User: What is the target, and where does this antibody Fv sit on it?
Target sequence: MTVTVTFFADLRRFLPRGVDGPQRYTLREQATVDDLLTVIGVAQDADVTIAVNGEQAARETSLHDGADVMLLSPMEGGAAAEGEATTSIKGGA
Starting Fv, heavy chain (HC) and light chain (LC): VH: QVQLVQSGAEVKKPGASVKVSCKVSGYSIIKQIIHWVRQAPGKGLEWMGGFVLAADEAIYAQKFQGRVTMTEDTSTDTAYMELSSLRSEDTAVYYCATIGYPDGDTPVLEPWGRGTLVTVSS VL: QSALTQPPSASGSPGQSVTISCTGTSSDIGDFDYLSWYQQHPGKAPKLMIYEVSKRPSGVPDRFSGSKSGNTASLTVSGLQAEDEADYYCSSIADNLITAVFGTGTKVTVL

Structure prediction before any mutation:
């Protein structure tokens, strides 16, 4: 199967060299989000937020051909749901 | 913590095949990208190929294309490298290694198995 | 693709520095940062010494350093000690994570 991945914020560090924007990945049939993260090169214990077709998903979530996957930082994903600027300011001034 | 435990030494005759195993412990093998690297006596490290079950994809070095097969069994968390039509030049220590991330981001080959000596002699 | 080119040997006296070169292509080295150095003692598996051109994993002494210029990476071992006598290999891992290449290897002798 093939899925498309968009990398947000600091997750863009996982992009292949010299490219930007959504990337396509080939996976085995019945692959999960975890399988996708392995192919991308995201460490198993990395803290990332995943959305599949606009909905937050777990690492165990099954993928289907043509899925749109977004990789977000944990705070960025939460902040988008709760309000703006949460990921940028916590304490401090 | 990932550990790679390889099968024991083997002695083979020319024309035979060998199947070396590499058991992954600590994590499921589907979460690994397994590489195979060999080293003939007194010679350098030679990359043979890599396999990622999550994509069902193998890539073999051109030198071994047609003679090597890399497979994995998720029920036993074991990777296999099979090399056919053995010649005396295939006498080597065969290593498995996996992609690790020492800083959480950068891929390296670590850890390595201890190696499996395959001797091909008449 | 082709193996990365290293000198076959290098040597130094205790306390001196040795530098080992590793030459490849722009796709292997010049435009790419997944370059690592491995140390191998006889009968042992390779041990990671440097990754991402110049980073040291935990437990590797700071007398081991790496750099690159153009299509050539370098490993420098300063303050050379007897235990540094080993074979050294550079390696590059492709973005797909399933393809790798090794250098031809350098035997370092401590005189």

Expert: The target is the sulfur carrier subunit of molybdopterin synthase, from a candidate-phylum bacterium. The site spans helical residues R13, F14, D34, D35 and T38 to I40, strand residues T26 and L27, and loop residues P16, R17, R28 and G41 to Q44. Numbering runs sequentially along each chain, without an antibody scheme. Nothing here is measured: every structure and every effect on binding is a model's prediction.

User: Would HC Y101R be a step backward?

Expert: Yes, predicted binding worsens. In CDR-H3, the tyrosine hydrogen-bonds to the backbone of target G41 and rests against G41 and A43. Arginine keeps these contacts, so they don't explain the loss. A flat ring may suit these small residues better than a flexible, charged chain.

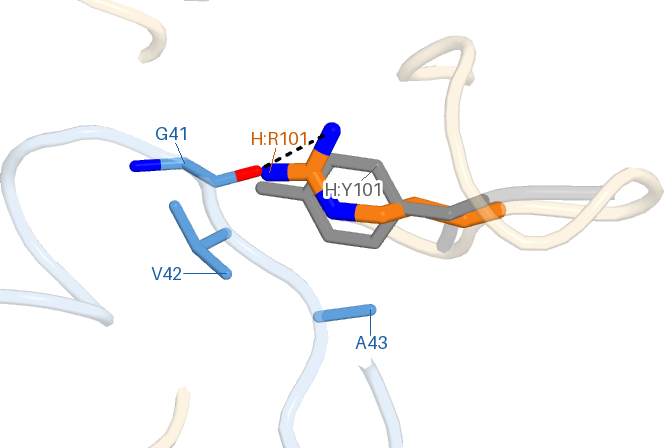
HC Y101R beside target G41, V42 and A43, with the old side chain gray, the new one orange and the target's residues blue. Here and below, any dashes link polar atoms that lie close in one sampled model; the discussion ignores those that don't recur across predictions.

User: Would you keep the HC A54N variant or drop it?

Expert: Drop it; predicted binding suffers badly. This CDR-H2 alanine makes a backbone-to-backbone hydrogen bond with target R28 and nestles against D35 and T38. With asparagine, the model cannot place the antibody reliably. Where backbones approach so closely, there is probably little room for a larger side chain.

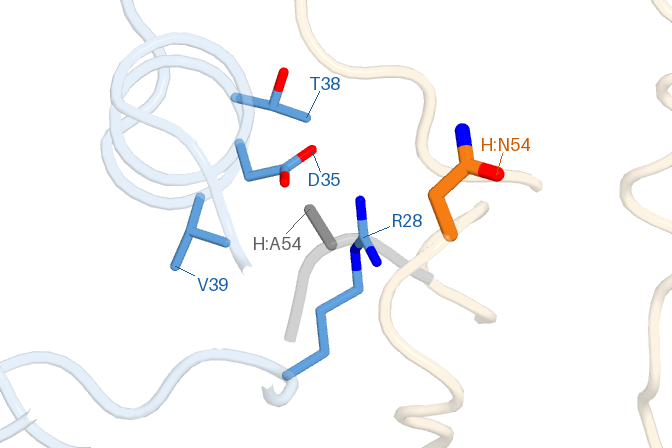
HC A54N, laid onto the working design's pose, near target R28, D35, T38 and V39.

User: Does HC D56E together with LC I98L damage the interface?

Expert: No, the pair is predicted to benefit binding, and this variant becomes the working design. HC 56, in CDR-H2, lies against target R28 before and after. LC 98, in CDR-L3, has no consistent target contact either way, and HC A54 loses its packing against T38. Glutamate's longer reach might suit the positive R28, but no new salt bridge appears, and neither mutation can be credited alone.

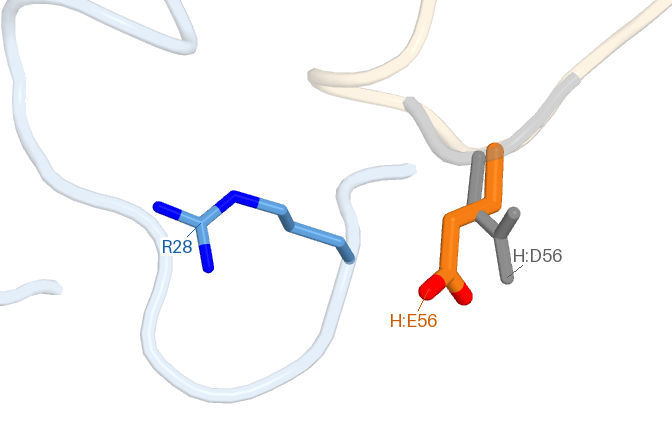
HC D56E beside target R28.

User: Does HC L53A weaken or strengthen the grip?

Expert: It weakens the predicted grip. Leucine and alanine both just graze target R28, so direct contact offers little explanation. The leucine may instead support the shape of CDR-H2.

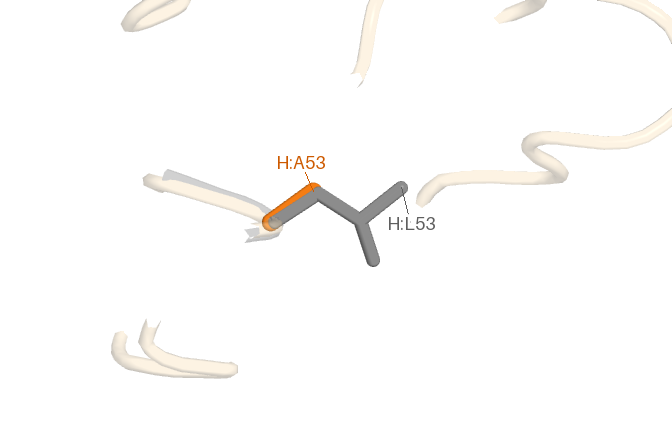
HC L53A, with no target residue close enough to be drawn.

User: Is HC Q32S with HC A54W a step backward?

Expert: Yes, predicted binding worsens sharply, with no dependable pose. HC Q32, in CDR-H1, only brushes target T38, whereas HC A54 bonds to the R28 backbone and sits against D35. Crowding by tryptophan would fit the asparagine result, though the serine may contribute.

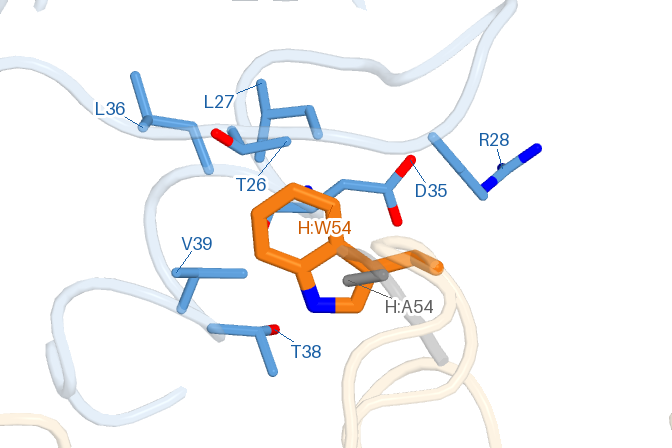
HC A54W, laid onto the working design's pose, amid target T26 to R28, D35, L36, T38 and V39.

User: Keep or drop LC D95E?

Expert: Drop it; binding is expected to suffer greatly. Both acids at this CDR-L3 position touch target P16 and hydrogen-bond to the R17 backbone, but the pose shifts with glutamate. The extra methylene may force the antibody to move to preserve that bond.

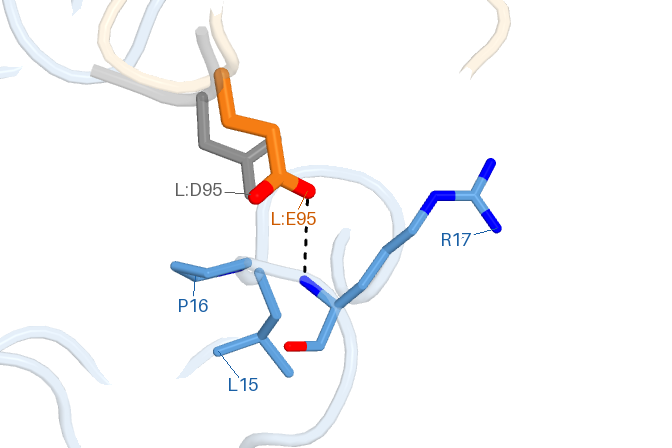
LC D95E beside target L15, P16 and R17.

User: Does HC A55E harm the interface?

Expert: Yes, the model predicts severe harm and finds no convincing placement. This CDR-H2 alanine lightly touches target T26, L27, R28 and V39. Glutamate probably brings too much bulk to a confined, partly nonpolar spot, even with R28's positive charge nearby.

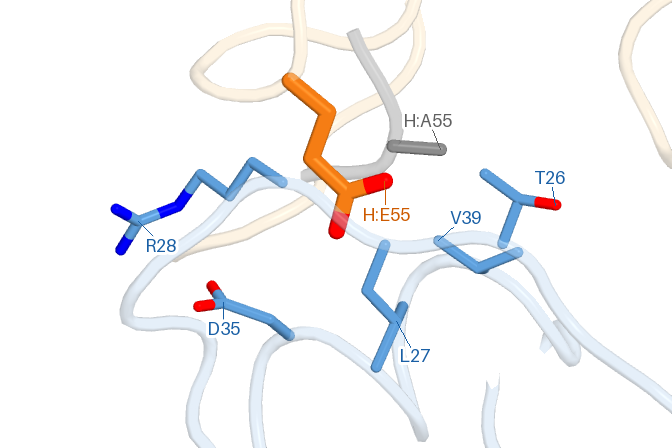
HC A55E, laid onto the working design's pose, near target T26 to R28, D35 and V39.

User: Is the grip weaker or stronger with HC A55L and LC Y34Q?

Expert: Much weaker by prediction, and the pose is again uncertain. LC Y34, in CDR-L1, has no lasting target contact, though it could matter within the antibody. The mutations aren't separated, but losses with both leucine and glutamate at HC 55 suggest that the niche by target L27 and V39 limits size.

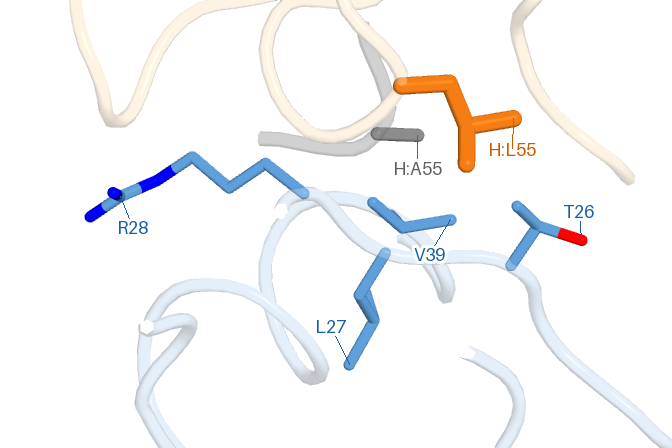
HC A55L, laid onto the working design's pose, near target T26 to R28 and V39.

User: Would HC Y101Q set the binder back?

Expert: Yes, computed binding worsens. Glutamine preserves the hydrogen bond to target G41 and the contact with A43, but loses the packing against G41. As with arginine, the bond alone seems unable to replace the ring.

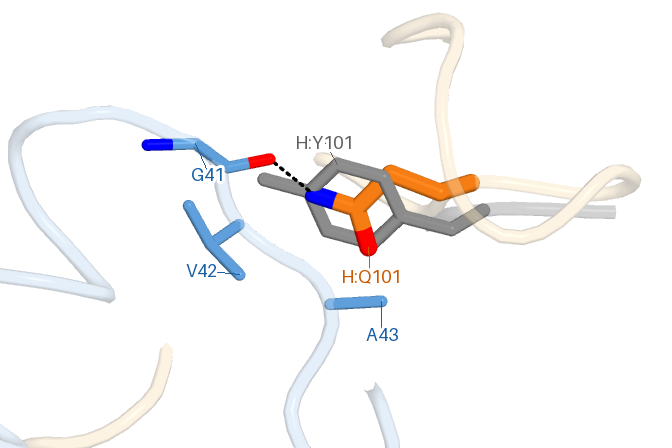
HC Y101Q beside target G41, V42 and A43.

User: Would you keep HC I33A?

Expert: No; predicted binding falls steeply, and no trustworthy pose emerges. This CDR-H1 isoleucine only skims target T38, too little to explain such a loss. Its branched shape may brace the neighbouring binding loops.

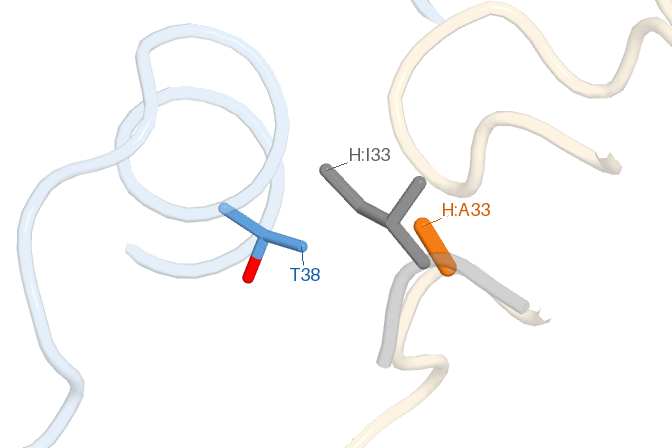
HC I33A, laid onto the working design's pose, near target T38.

User: Does HC I30T damage the interface?

Expert: No, it is predicted to benefit binding, and it joins HC D56E and LC I98L in the working design. The CDR-H1 isoleucine leans on target R28, while threonine lightly meets R28, D35 and T38. A smaller, polar side chain plausibly suits this charged patch better, although no new hydrogen bond appears.

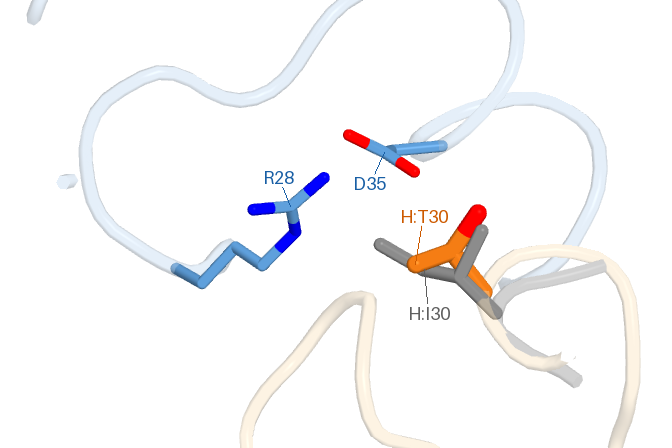
HC I30T beside target R28 and D35.

User: On this new background, does HC L53A loosen or tighten the grip?

Expert: It loosens the modelled grip again. Contact with target R28 stays marginal, and although LC D95 gains packing against P16, that doesn't compensate. The repeat is consistent with a structural role for leucine.

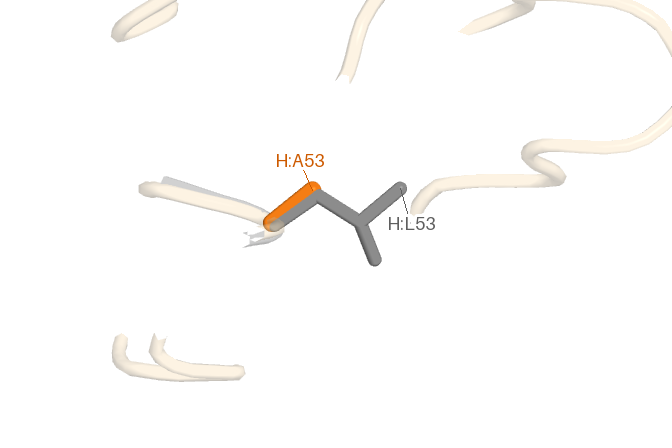
HC L53A, with no target residue near enough to show.

User: Would HC L53A combined with LC S27E be a step backward?

Expert: Yes, predicted binding declines. LC 27, in CDR-L1, keeps its backbone hydrogen bond to target R17, and HC 53 still just grazes R28. Elsewhere, HC K31 gains a backbone hydrogen bond to target Q44, while HC D105 loses packing against R13. HC L53A is unfavorable alone, so I can only say that the glutamate doesn't rescue it.

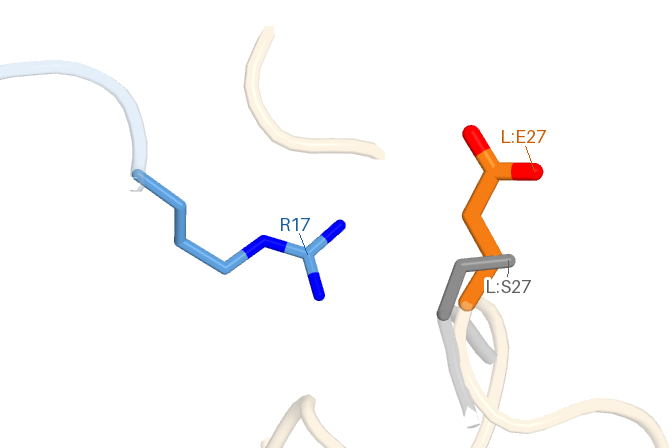
LC S27E beside target R17.

User: Keep or drop HC Y27H?

Expert: Either way; predicted binding hardly shifts, so the working design retains tyrosine. That CDR-H1 ring rests on target Q44, which the smaller histidine only brushes, while LC D95 gains contact with P16. Close packing against Q44 seems dispensable here.

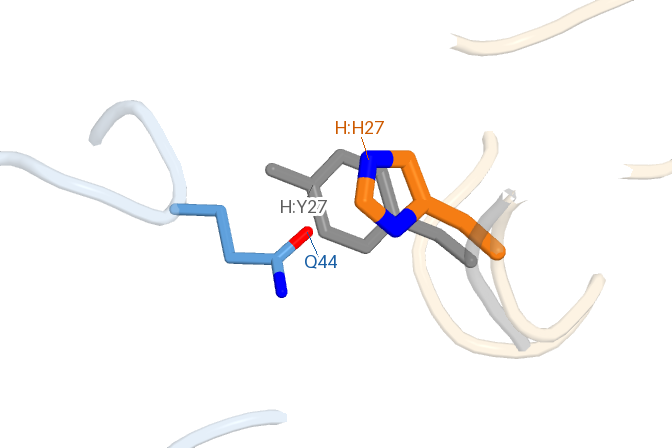
HC Y27H beside target Q44.

User: Does HC E56S with HC Y101L hurt the interface?

Expert: Yes, the expected damage is large, and the model settles on no reliable pose. Serine removes the acid next to target R28, and leucine can neither hydrogen-bond through its side chain to G41 nor offer a flat face to G41 and A43. Either mutation, or both, could be responsible.

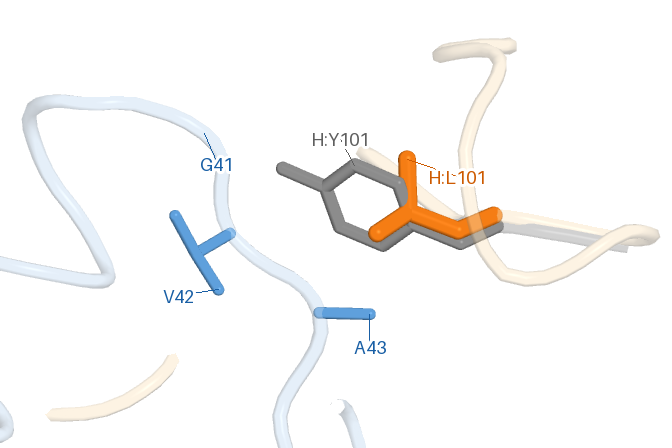
HC Y101L, laid onto the working design's pose, near target G41, V42 and A43.

User: Do HC I33L and LC S27E weaken or strengthen the grip?

Expert: They weaken it in the prediction. Leucine presses more closely on target T38, and LC D95 gains contact with P16, but LC 27 loses its backbone hydrogen bond to R17 and keeps only a faint touch. That lost bond or the altered branching at HC 33 could explain it.

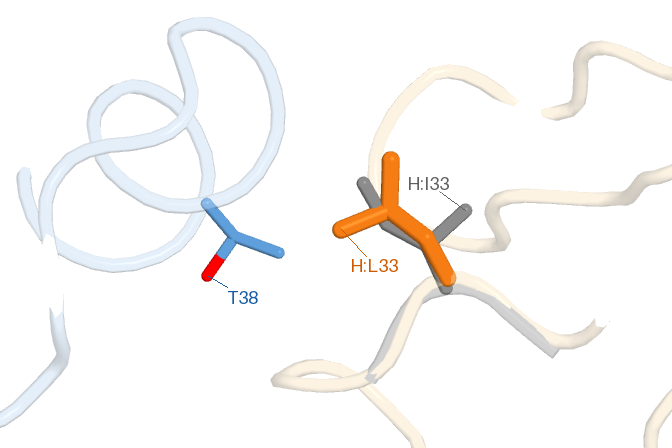
HC I33L beside target T38.

User: Is HC Y27H with HC I33L a step backward?

Expert: Yes, predicted binding worsens, even though histidine now packs and hydrogen-bonds with target Q44, and leucine again sits closer to T38. Since HC Y27H alone is about neutral, suspicion falls on the leucine. Together with the alanine result, this suggests that isoleucine's shape matters more than added target contact.

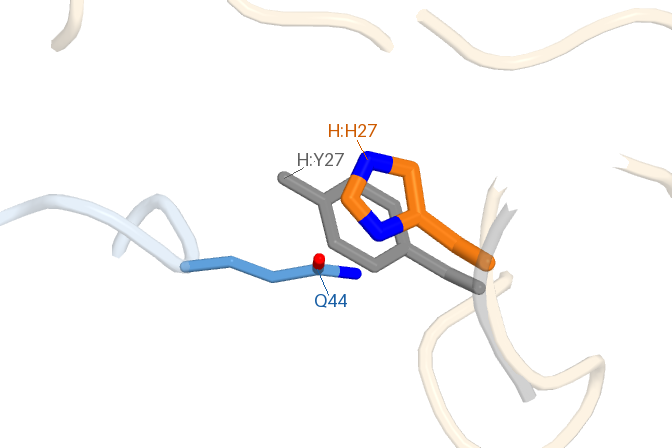
HC Y27H beside target Q44.

User: Which design comes out best overall?

Expert: The one carrying HC I30T, HC D56E and LC I98L. It is predicted to bind far better than the start, with moderate confidence in the modelled interface.
Final sequences: VH: QVQLVQSGAEVKKPGASVKVSCKVSGYSITKQIIHWVRQAPGKGLEWMGGFVLAAEEAIYAQKFQGRVTMTEDTSTDTAYMELSSLRSEDTAVYYCATIGYPDGDTPVLEPWGRGTLVTVSS VL: QSALTQPPSASGSPGQSVTISCTGTSSDIGDFDYLSWYQQHPGKAPKLMIYEVSKRPSGVPDRFSGSKSGNTASLTVSGLQAEDEADYYCSSIADNLLTAVFGTGTKVTVL

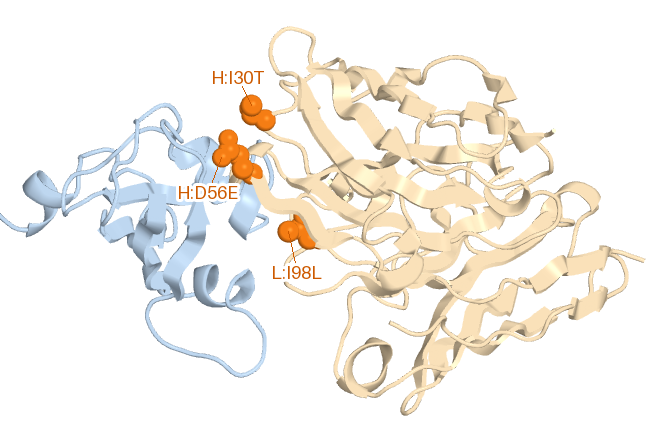
The whole final complex, with the target pale blue, the binder pale orange and the side chains that differ from the start as orange spheres.

User: What does this target want from a binder?

Expert: The predictions favor a close fit around target R28, with small alanines at HC 54 and 55 and a backbone hydrogen bond from HC 54. Nearby, they favor polar threonine at HC 30 and accommodate glutamate at HC 56, whose benefit is seen only alongside LC I98L. Target G41 and A43 appear to want a ring that can also hydrogen-bond, as HC Y101 does.

At target R17, the short acid LC D95 supplies a salt bridge and a hydrogen bond, supported by packing from LC F32 and backbone hydrogen bonds from LC S27 and D31. Salt bridges also join HC K31 to target D34 and HC D105 to target R13, though no variant mutates those positions. Beside target Q44, HC 27 tolerates tyrosine or histidine.

The predictions argue against enlarging HC 54 or 55, lengthening LC D95, removing the HC Y101 ring, or replacing HC I33 or L53, which seem to shape the binding loops while hardly meeting the target.